The target is a bacterial protein of the chalcone-flavonone isomerase family, and the sequence used here may be just one domain of it. Its site combines a stretch of strand near the N-terminus with neighboring helical surface. The binder is a nanobody (VHH) of 125 residues. All structures are computed, and every verdict on binding comes from calculated interface scores rather than experiment.

Target sequence: MAPLPKNPYLSFTGPAGVVVDLYDLTKPYAYENIFHVKMLAVGSFPSTEETFEKQLEKMGVFKEDLEATKAELAAHFEKTTLPYLFKEDFADKMVAQKAAARTKSKGIGGYRSERGA

Starting nanobody sequence: QVQLVESGGGLVQTGGSLRLSCAASGRTSSIATMGWFRQAPGKEREFVSSIRLLFGGTFYANSVKGRFTISRDNAKNTVYLQMNSLKAEDTAVYYCAAAPRYTYDPEDPKYYDYWGQGTQVTVSS

Folding the sequences together gives this model.
Amino acid sequence: MAPLPKNPYLSFTGPAGVVVDLYDLTKPYAYENIFHVKMLAVGSFPSTEETFEKQLEKMGVFKEDLEATKAELAAHFEKTTLPYLFKEDFADKMVAQKAAARTKSKGIGGYRSERGA
Amino acid sequence: QVQLVESGGGLVQTGGSLRLSCAASGRTSSIATMGWFRQAPGKEREFVSSIRLLFGGTFYANSVKGRFTISRDNAKNTVYLQMNSLKAEDTAVYYCAAAPRYTYDPEDPKYYDYWGQGTQVTVSS
Repeated sequence: MAPLPKNPYLSFTGPAGVVVDLYDLTKPYAYENIFHVKMLAVGSFPSTEETFEKQLEKMGVFKEDLEATKAELAAHFEKTTLPYLFKEDFADKMVAQKAAARTKSKGIGGYRSERGA
Repeated sequence: QVQLVESGGGLVQTGGSLRLSCAASGRTSSIATMGWFRQAPGKEREFVSSIRLLFGGTFYANSVKGRFTISRDNAKNTVYLQMNSLKAEDTAVYYCAAAPRYTYDPEDPKYYDYWGQGTQVTVSS
């Protein structure tokens, strides 16, 4: 688990208390004036402790294009991803998907059967 | 803690212009959105305009589009509302509001955490 900056670069408020924070993790390459633009979107939901995470990135960005590139990534995320995070059933689906992934990774003996409630 | 102080209100004749200012102080680095709401006597507070401070981006109520222009001066932590072609229906107390985040519904006052005391705008015929 990588440490995040104390403050997000940008945050969004959705319906029903949903919050999405974008953290700026942009790093320079070894070469001057060339950057790997990287942001982590973290979605928080009142109904669960589980979070949504998605990485946004663009490689090979010149220093003078940094802020424009971050703005474009944030705008694209807002248009394409936030509407799904704001749907009423998203958190429940995310929790179910994460629960299924945990059952698989824990390796339940020689069988992988799930029984309903 | 963020404090908002409006100025620039007053009395103006129909067709005239006024420019409102809203200065923010305190933890202003945490503000992402600033905007204006207004409330006429006996009416509910209604959205007028807002601006996103990081990337720009402006929003206007349909009743003010083309007549009002919102702008910002981030160095002064100040937002302006230029009001042109004023009508009697624009008479109201104008409130500055601020939020720490971008909201999916900028017209809903519940997404704004900080509010000024308001400034009166009166448009006489």

Residues are numbered sequentially along each chain, without an antibody numbering scheme. The target's strand runs from Tyr9 to Pro15, and its helices contribute Ala71, Ala74, Ala75, Glu78 and Phe86.

The nanobody meets this site with two loops. In CDR2, Arg52 forms a salt bridge with target Glu78, while Leu54 and Phe55 rest against target Tyr9 and Leu10, with Phe55 also reaching Ala71 and Ala74. In CDR3, Arg101, Tyr102, Tyr104 and Tyr111 all contact the target strand, and Tyr102 and Tyr104 make backbone-to-backbone hydrogen bonds with it. Each variant is made from the best design so far, initially this starting sequence, and compared with it.

The first variant is Y102S, and its predicted effect is strongly negative. In CDR3, Tyr102 packs against target Leu10 and Phe12 while its backbone pairs with Ser11 and Thr13. With serine, no reliable pose emerges. Serine has the same backbone groups, so the loss of the ring is a likely cause.

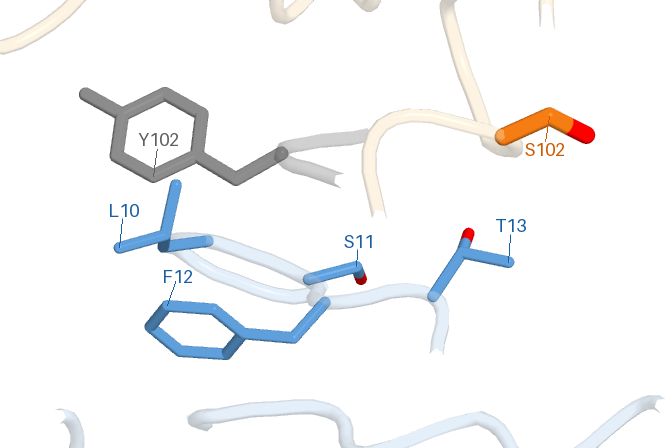
Y102S laid onto the earlier design's pose near target Leu10, Ser11, Phe12 and Thr13, with the old side chain gray, the new one orange and target residues blue. The close-ups each come from a single predicted structure, whose polar contacts are dashed; some don't hold up in repeat predictions, and the text doesn't count them.

Y102F is far inferior by the score. Phenylalanine keeps the ring that lay against target Leu10 and Phe12 and lacks only the hydroxyl, yet the complex cannot be modelled with confidence. The original contacts do not explain this, since the hydrogen bonds seen for Tyr102 belong to its backbone.

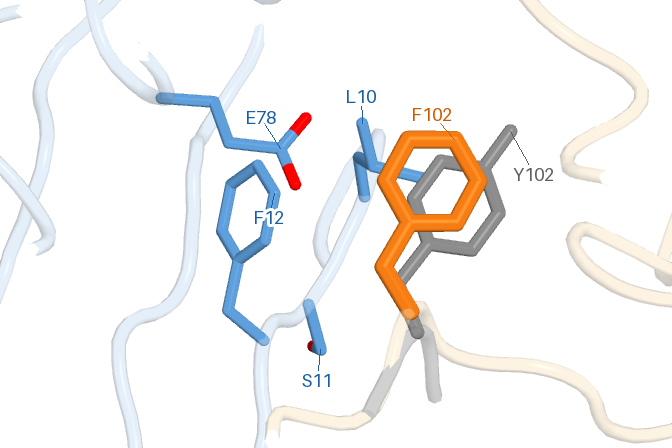
Y102F beside target Leu10, Ser11, Phe12 and Glu78.

For Y102W, the predicted effect is sharply negative. Tryptophan offers target Leu10 and Phe12 a larger aromatic surface, but no dependable pose results. Smaller, similar and larger side chains have all fared badly, which suggests that the position suits tyrosine's particular combination of shape and polarity.

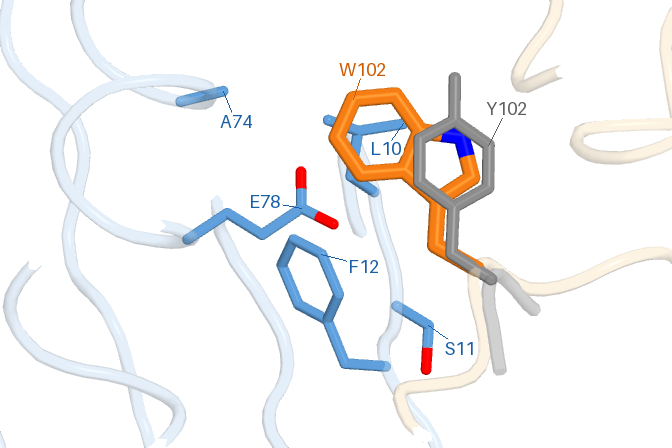
Y102W beside target Leu10, Ser11, Phe12, Ala74 and Glu78.

In CDR2, the swap R52L proves far inferior by the score. Leucine cannot replace the salt bridge from Arg52 to target Glu78, and the nanobody's placement becomes uncertain. A hydrocarbon side chain would leave that carboxylate without its charged partner.

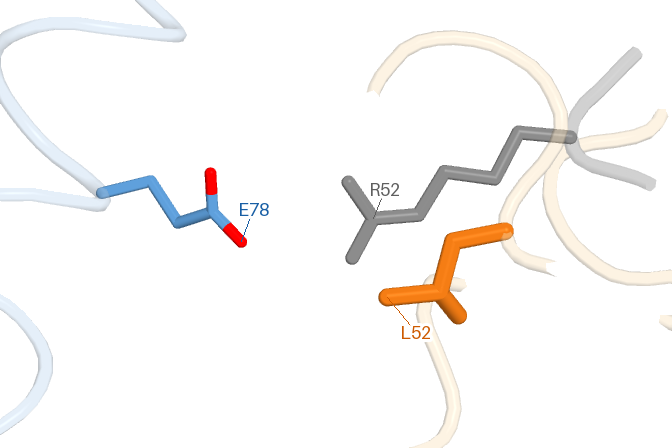
R52L and target Glu78.

R52K has a negative predicted effect. Lysine keeps the salt bridge to target Glu78, but other contacts shift. Nanobody Phe55 trades target Tyr9 for Ala75, and Tyr102 gains a backbone hydrogen bond to Thr13, while Arg101 loses target Val19 and Tyr111 loses Thr13. Positive charge seems enough to preserve a pose, but arginine's longer reach and flat guanidinium group may position the loop better. Arg52 stays.

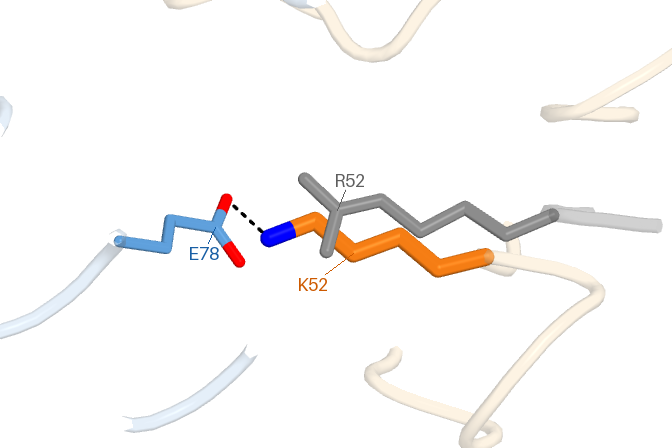
R52K and target Glu78.

R101S, in CDR3, is superior by the score. The long Arg101 side chain lay across target Ser11, Phe12, Thr13 and Val19. Serine still touches Ser11 and Phe12, gives up Val19, and forms a hydrogen bond to Thr13. A short polar group with a defined partner appears to suit this strand better than a flexible chain spread over it. This variant becomes the best design so far.

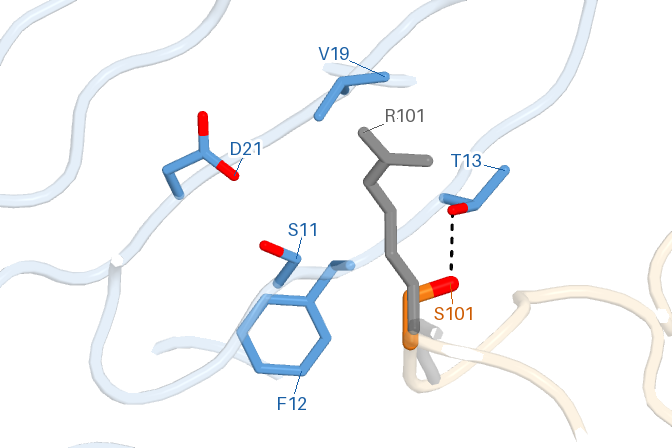
R101S with target Ser11, Phe12, Thr13, Val19 and Asp21.

With Y104A, the predicted effect is negative. Alanine retains this CDR3 position's backbone hydrogen bond to target Thr13 and its contact with Phe86, but loses the packing on Gly14 and Pro15. Glycine and proline offer surfaces on which an aromatic ring can lie closely, and a methyl group is probably too small to cover them. The swap is dropped.

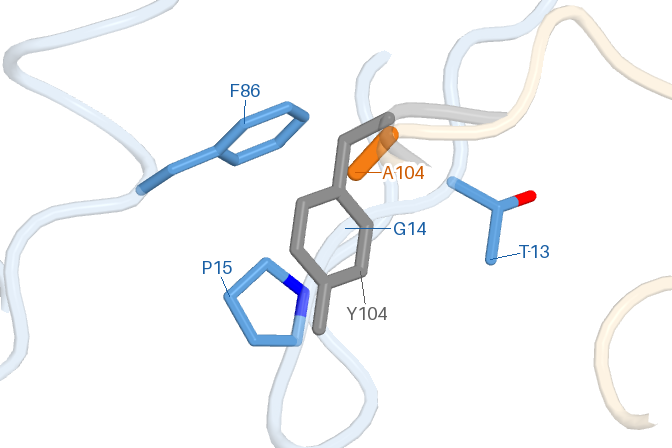
Y104A with target Thr13, Gly14, Pro15 and Phe86.

R52D is inferior by the score, and by a wide margin. The salt bridge to target Glu78 is no longer possible, and no trustworthy pose is found. Aspartate would bring a negative charge toward another negative charge, so repulsion may compound the loss.

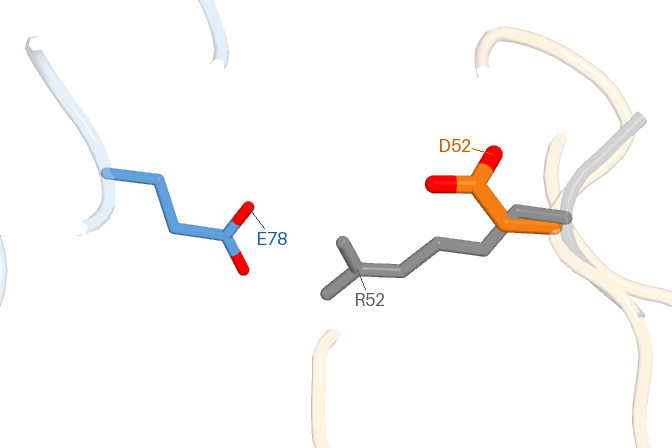
R52D laid onto the earlier design's pose, with target Glu78.

The predicted effect of L54I is positive. At this CDR2 position, isoleucine packs against target Tyr9 and Leu10, just as leucine did. Elsewhere, nanobody Phe55 gains contact with target Ala75, and Ser101 loses contact with Phe12. Isoleucine branches closer to the backbone and may seat the loop a little differently, though the contacts offer no clear explanation. The best design so far now carries L54I/R101S.

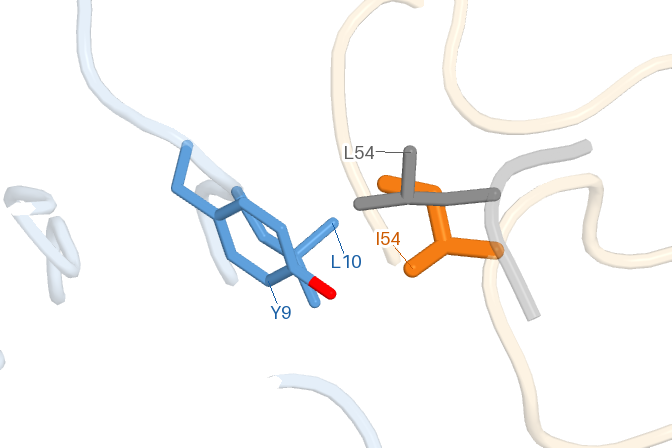
L54I with target Tyr9 and Leu10.

R52V has a strongly negative predicted effect. Valine is short and uncharged, with no way to pair with target Glu78 as arginine does, and the model settles on no convincing arrangement. As with leucine, the missing salt bridge is the likely reason.

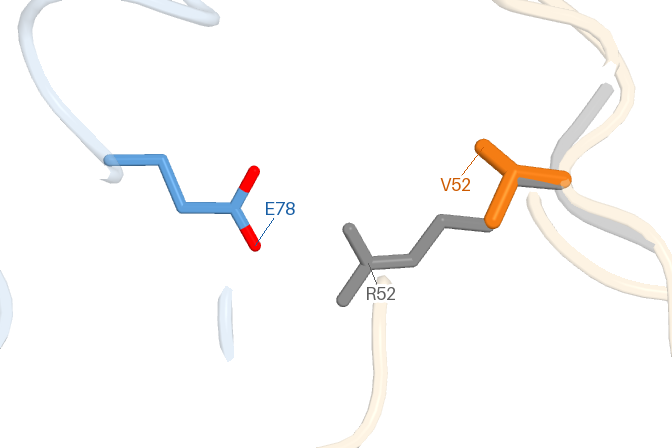
R52V laid onto the earlier design's pose, with target Glu78.

I54Y comes out far inferior by the score. Whereas Ile54 packed against both target Tyr9 and Leu10, tyrosine only grazes Leu10. A bigger side chain thus makes less contact, probably because its rigid ring cannot fit where the compact leucine and isoleucine do.

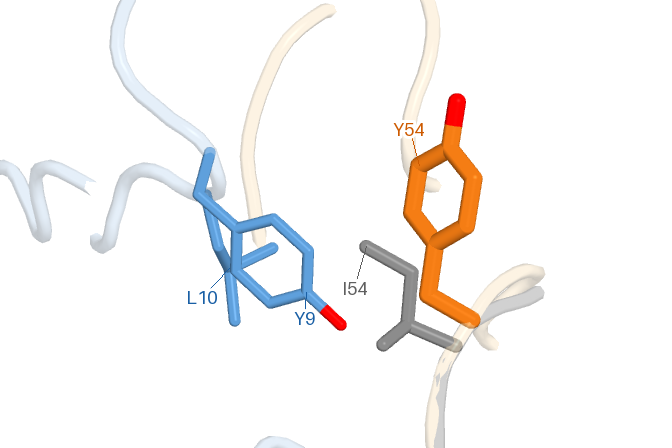
I54Y with target Tyr9 and Leu10.

For S101L, the predicted effect is heavily negative. Ser101 touches target Ser11 and hydrogen-bonds to Thr13, but with leucine the pose is unreliable. Size alone is an unlikely cause, since the larger arginine was accommodated. More plausibly, a branched, wholly nonpolar side chain sits poorly beside the target's serine and threonine.

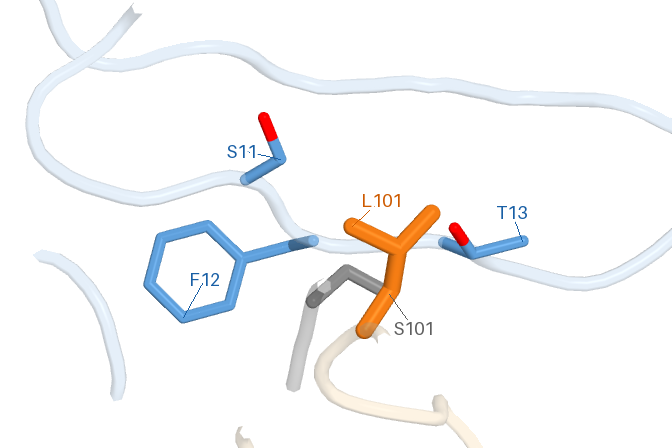
S101L with target Ser11, Phe12 and Thr13.

F55G, in CDR2, is much inferior by the score. Phe55 spans target Leu10 on the strand and Ala71, Ala74 and Ala75 on the helix, whereas glycine makes no consistent contact with the target. The small alanines probably leave a shallow nonpolar surface that needs a broad side chain to cover it. Glycine may also loosen the loop.

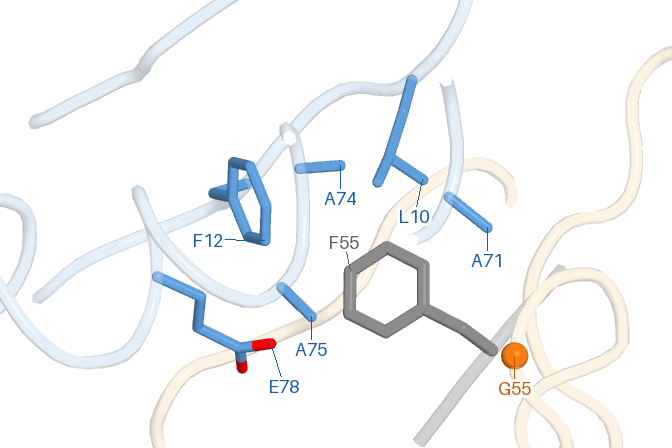
F55G with target Leu10, Phe12, Ala71, Ala74, Ala75 and Glu78.

The swap Y104E has a large negative predicted effect. Tyr104 covers target Gly14, Pro15 and Phe86 and pairs its backbone with Thr13, while the glutamate variant yields no credible pose. Alanine at least kept the nanobody in place, so a charge against this nonpolar patch seems to cost more than simply removing the ring.

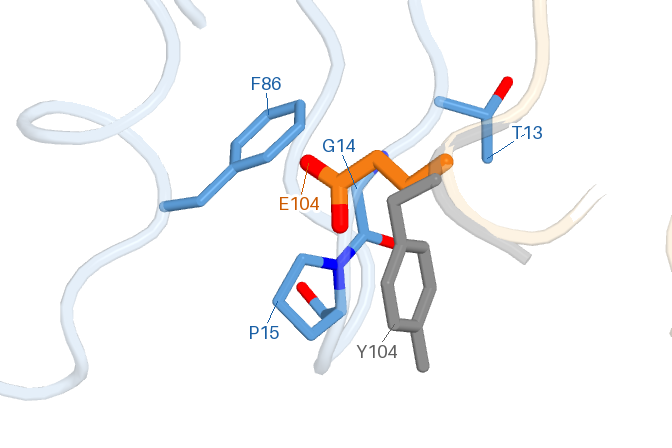
Y104E laid onto the earlier design's pose, with target Thr13, Gly14, Pro15 and Phe86.

Y102F, now made on the L54I/R101S background, is far inferior by the score. This time there is a pose, in which Phe102 keeps the packing on target Leu10 and Phe12 and the backbone bonds to Ser11 and Thr13. The differences appear in CDR2: Ile54 loses target Tyr9 and Leu10, and Phe55 trades Ala75 for Tyr9. The hydroxyl of Tyr102 may help keep the loops aligned, but the contacts do not show how.

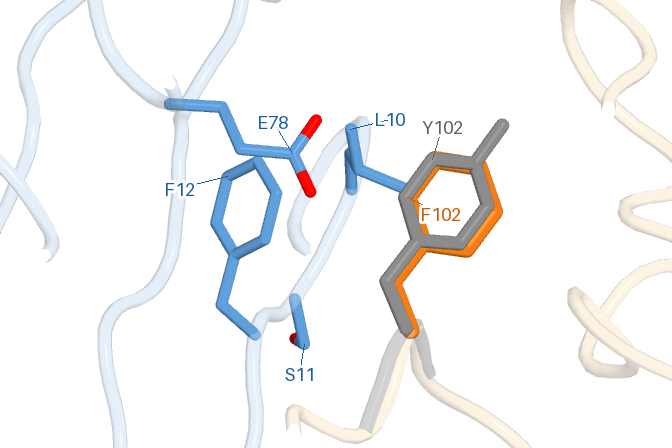
Y102F in the L54I/R101S design, beside target Leu10, Ser11, Phe12 and Glu78.

With R52Y, the predicted effect is strongly negative. Tyrosine can donate a hydrogen bond but has no positive charge to offer target Glu78, and the nanobody cannot be placed reliably. Among the residues tried here, only arginine and lysine support a pose, which points to the salt bridge as an anchor.

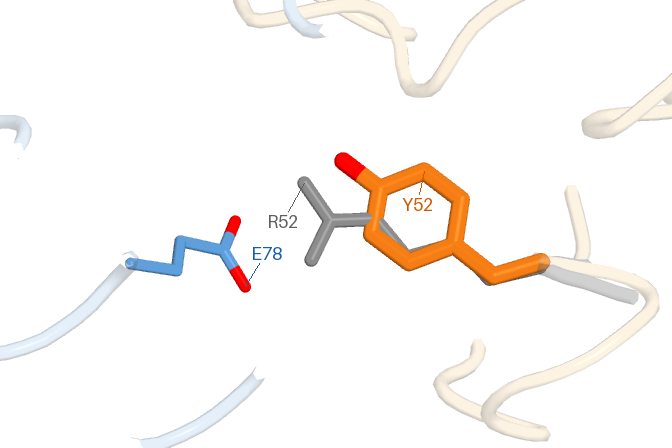
R52Y laid onto the earlier design's pose, with target Glu78.

F55Y is superior by the score. Tyrosine retains the phenylalanine's packing on target Leu10, Ala71, Ala74 and Ala75. It also packs against Glu78 and forms hydrogen bonds to that residue and to the backbone of Ala74. The ring still covers the nonpolar surface, while the added hydroxyl appears to find polar partners at its edge. The swap is kept.

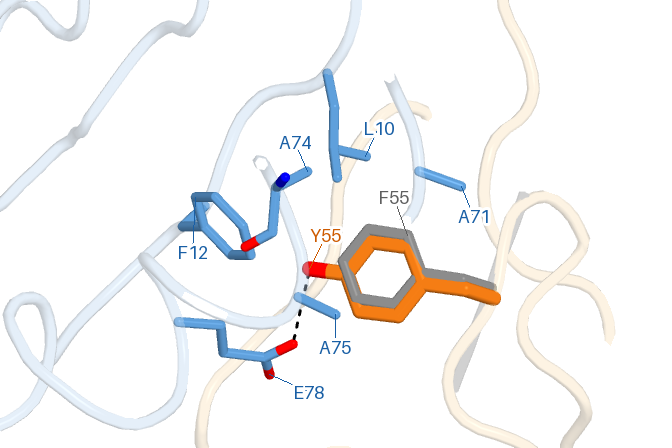
F55Y with target Leu10, Phe12, Ala71, Ala74, Ala75 and Glu78.

The best design overall is L54I/F55Y/R101S. It is far superior to the starting nanobody by the score, and its interface is predicted with confidence.

Final nanobody sequence: QVQLVESGGGLVQTGGSLRLSCAASGRTSSIATMGWFRQAPGKEREFVSSIRLIYGGTFYANSVKGRFTISRDNAKNTVYLQMNSLKAEDTAVYYCAAAPSYTYDPEDPKYYDYWGQGTQVTVSS

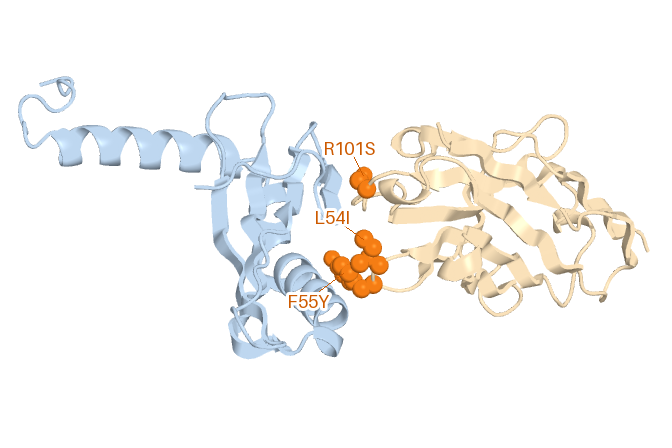
The whole final complex, with the target pale blue, the nanobody pale orange and the side chains changed by L54I/F55Y/R101S as orange spheres.

Against this target, the predictions favor a binder that follows the strand with CDR3 and bridges from strand to helix with CDR2. In CDR2, position 52 calls for a positive charge to meet target Glu78, with arginine preferred to lysine. Position 54 suits a compact aliphatic side chain against target Tyr9 and Leu10, and isoleucine is the best of those tried. Position 55 suits an aromatic ring over target Leu10 and the helical alanines, ideally tyrosine, which adds hydrogen bonds to Ala74 and Glu78.

In CDR3, the predictions favor a small polar residue at 101, where serine bonds to target Thr13. They favor tyrosine at both 102 and 104, with the backbones paired to the strand, the first ring on target Leu10 and Phe12, and the second on Gly14, Pro15 and Phe86. Nanobody Tyr111 also touches target Thr13, but its importance is untested.

The swaps to avoid, by these predictions, are an uncharged or acidic residue at 52, a bulky ring at 54, loss of the ring at 55 or 104, leucine at 101, an acidic residue at 104, and replacement of Tyr102, even by phenylalanine.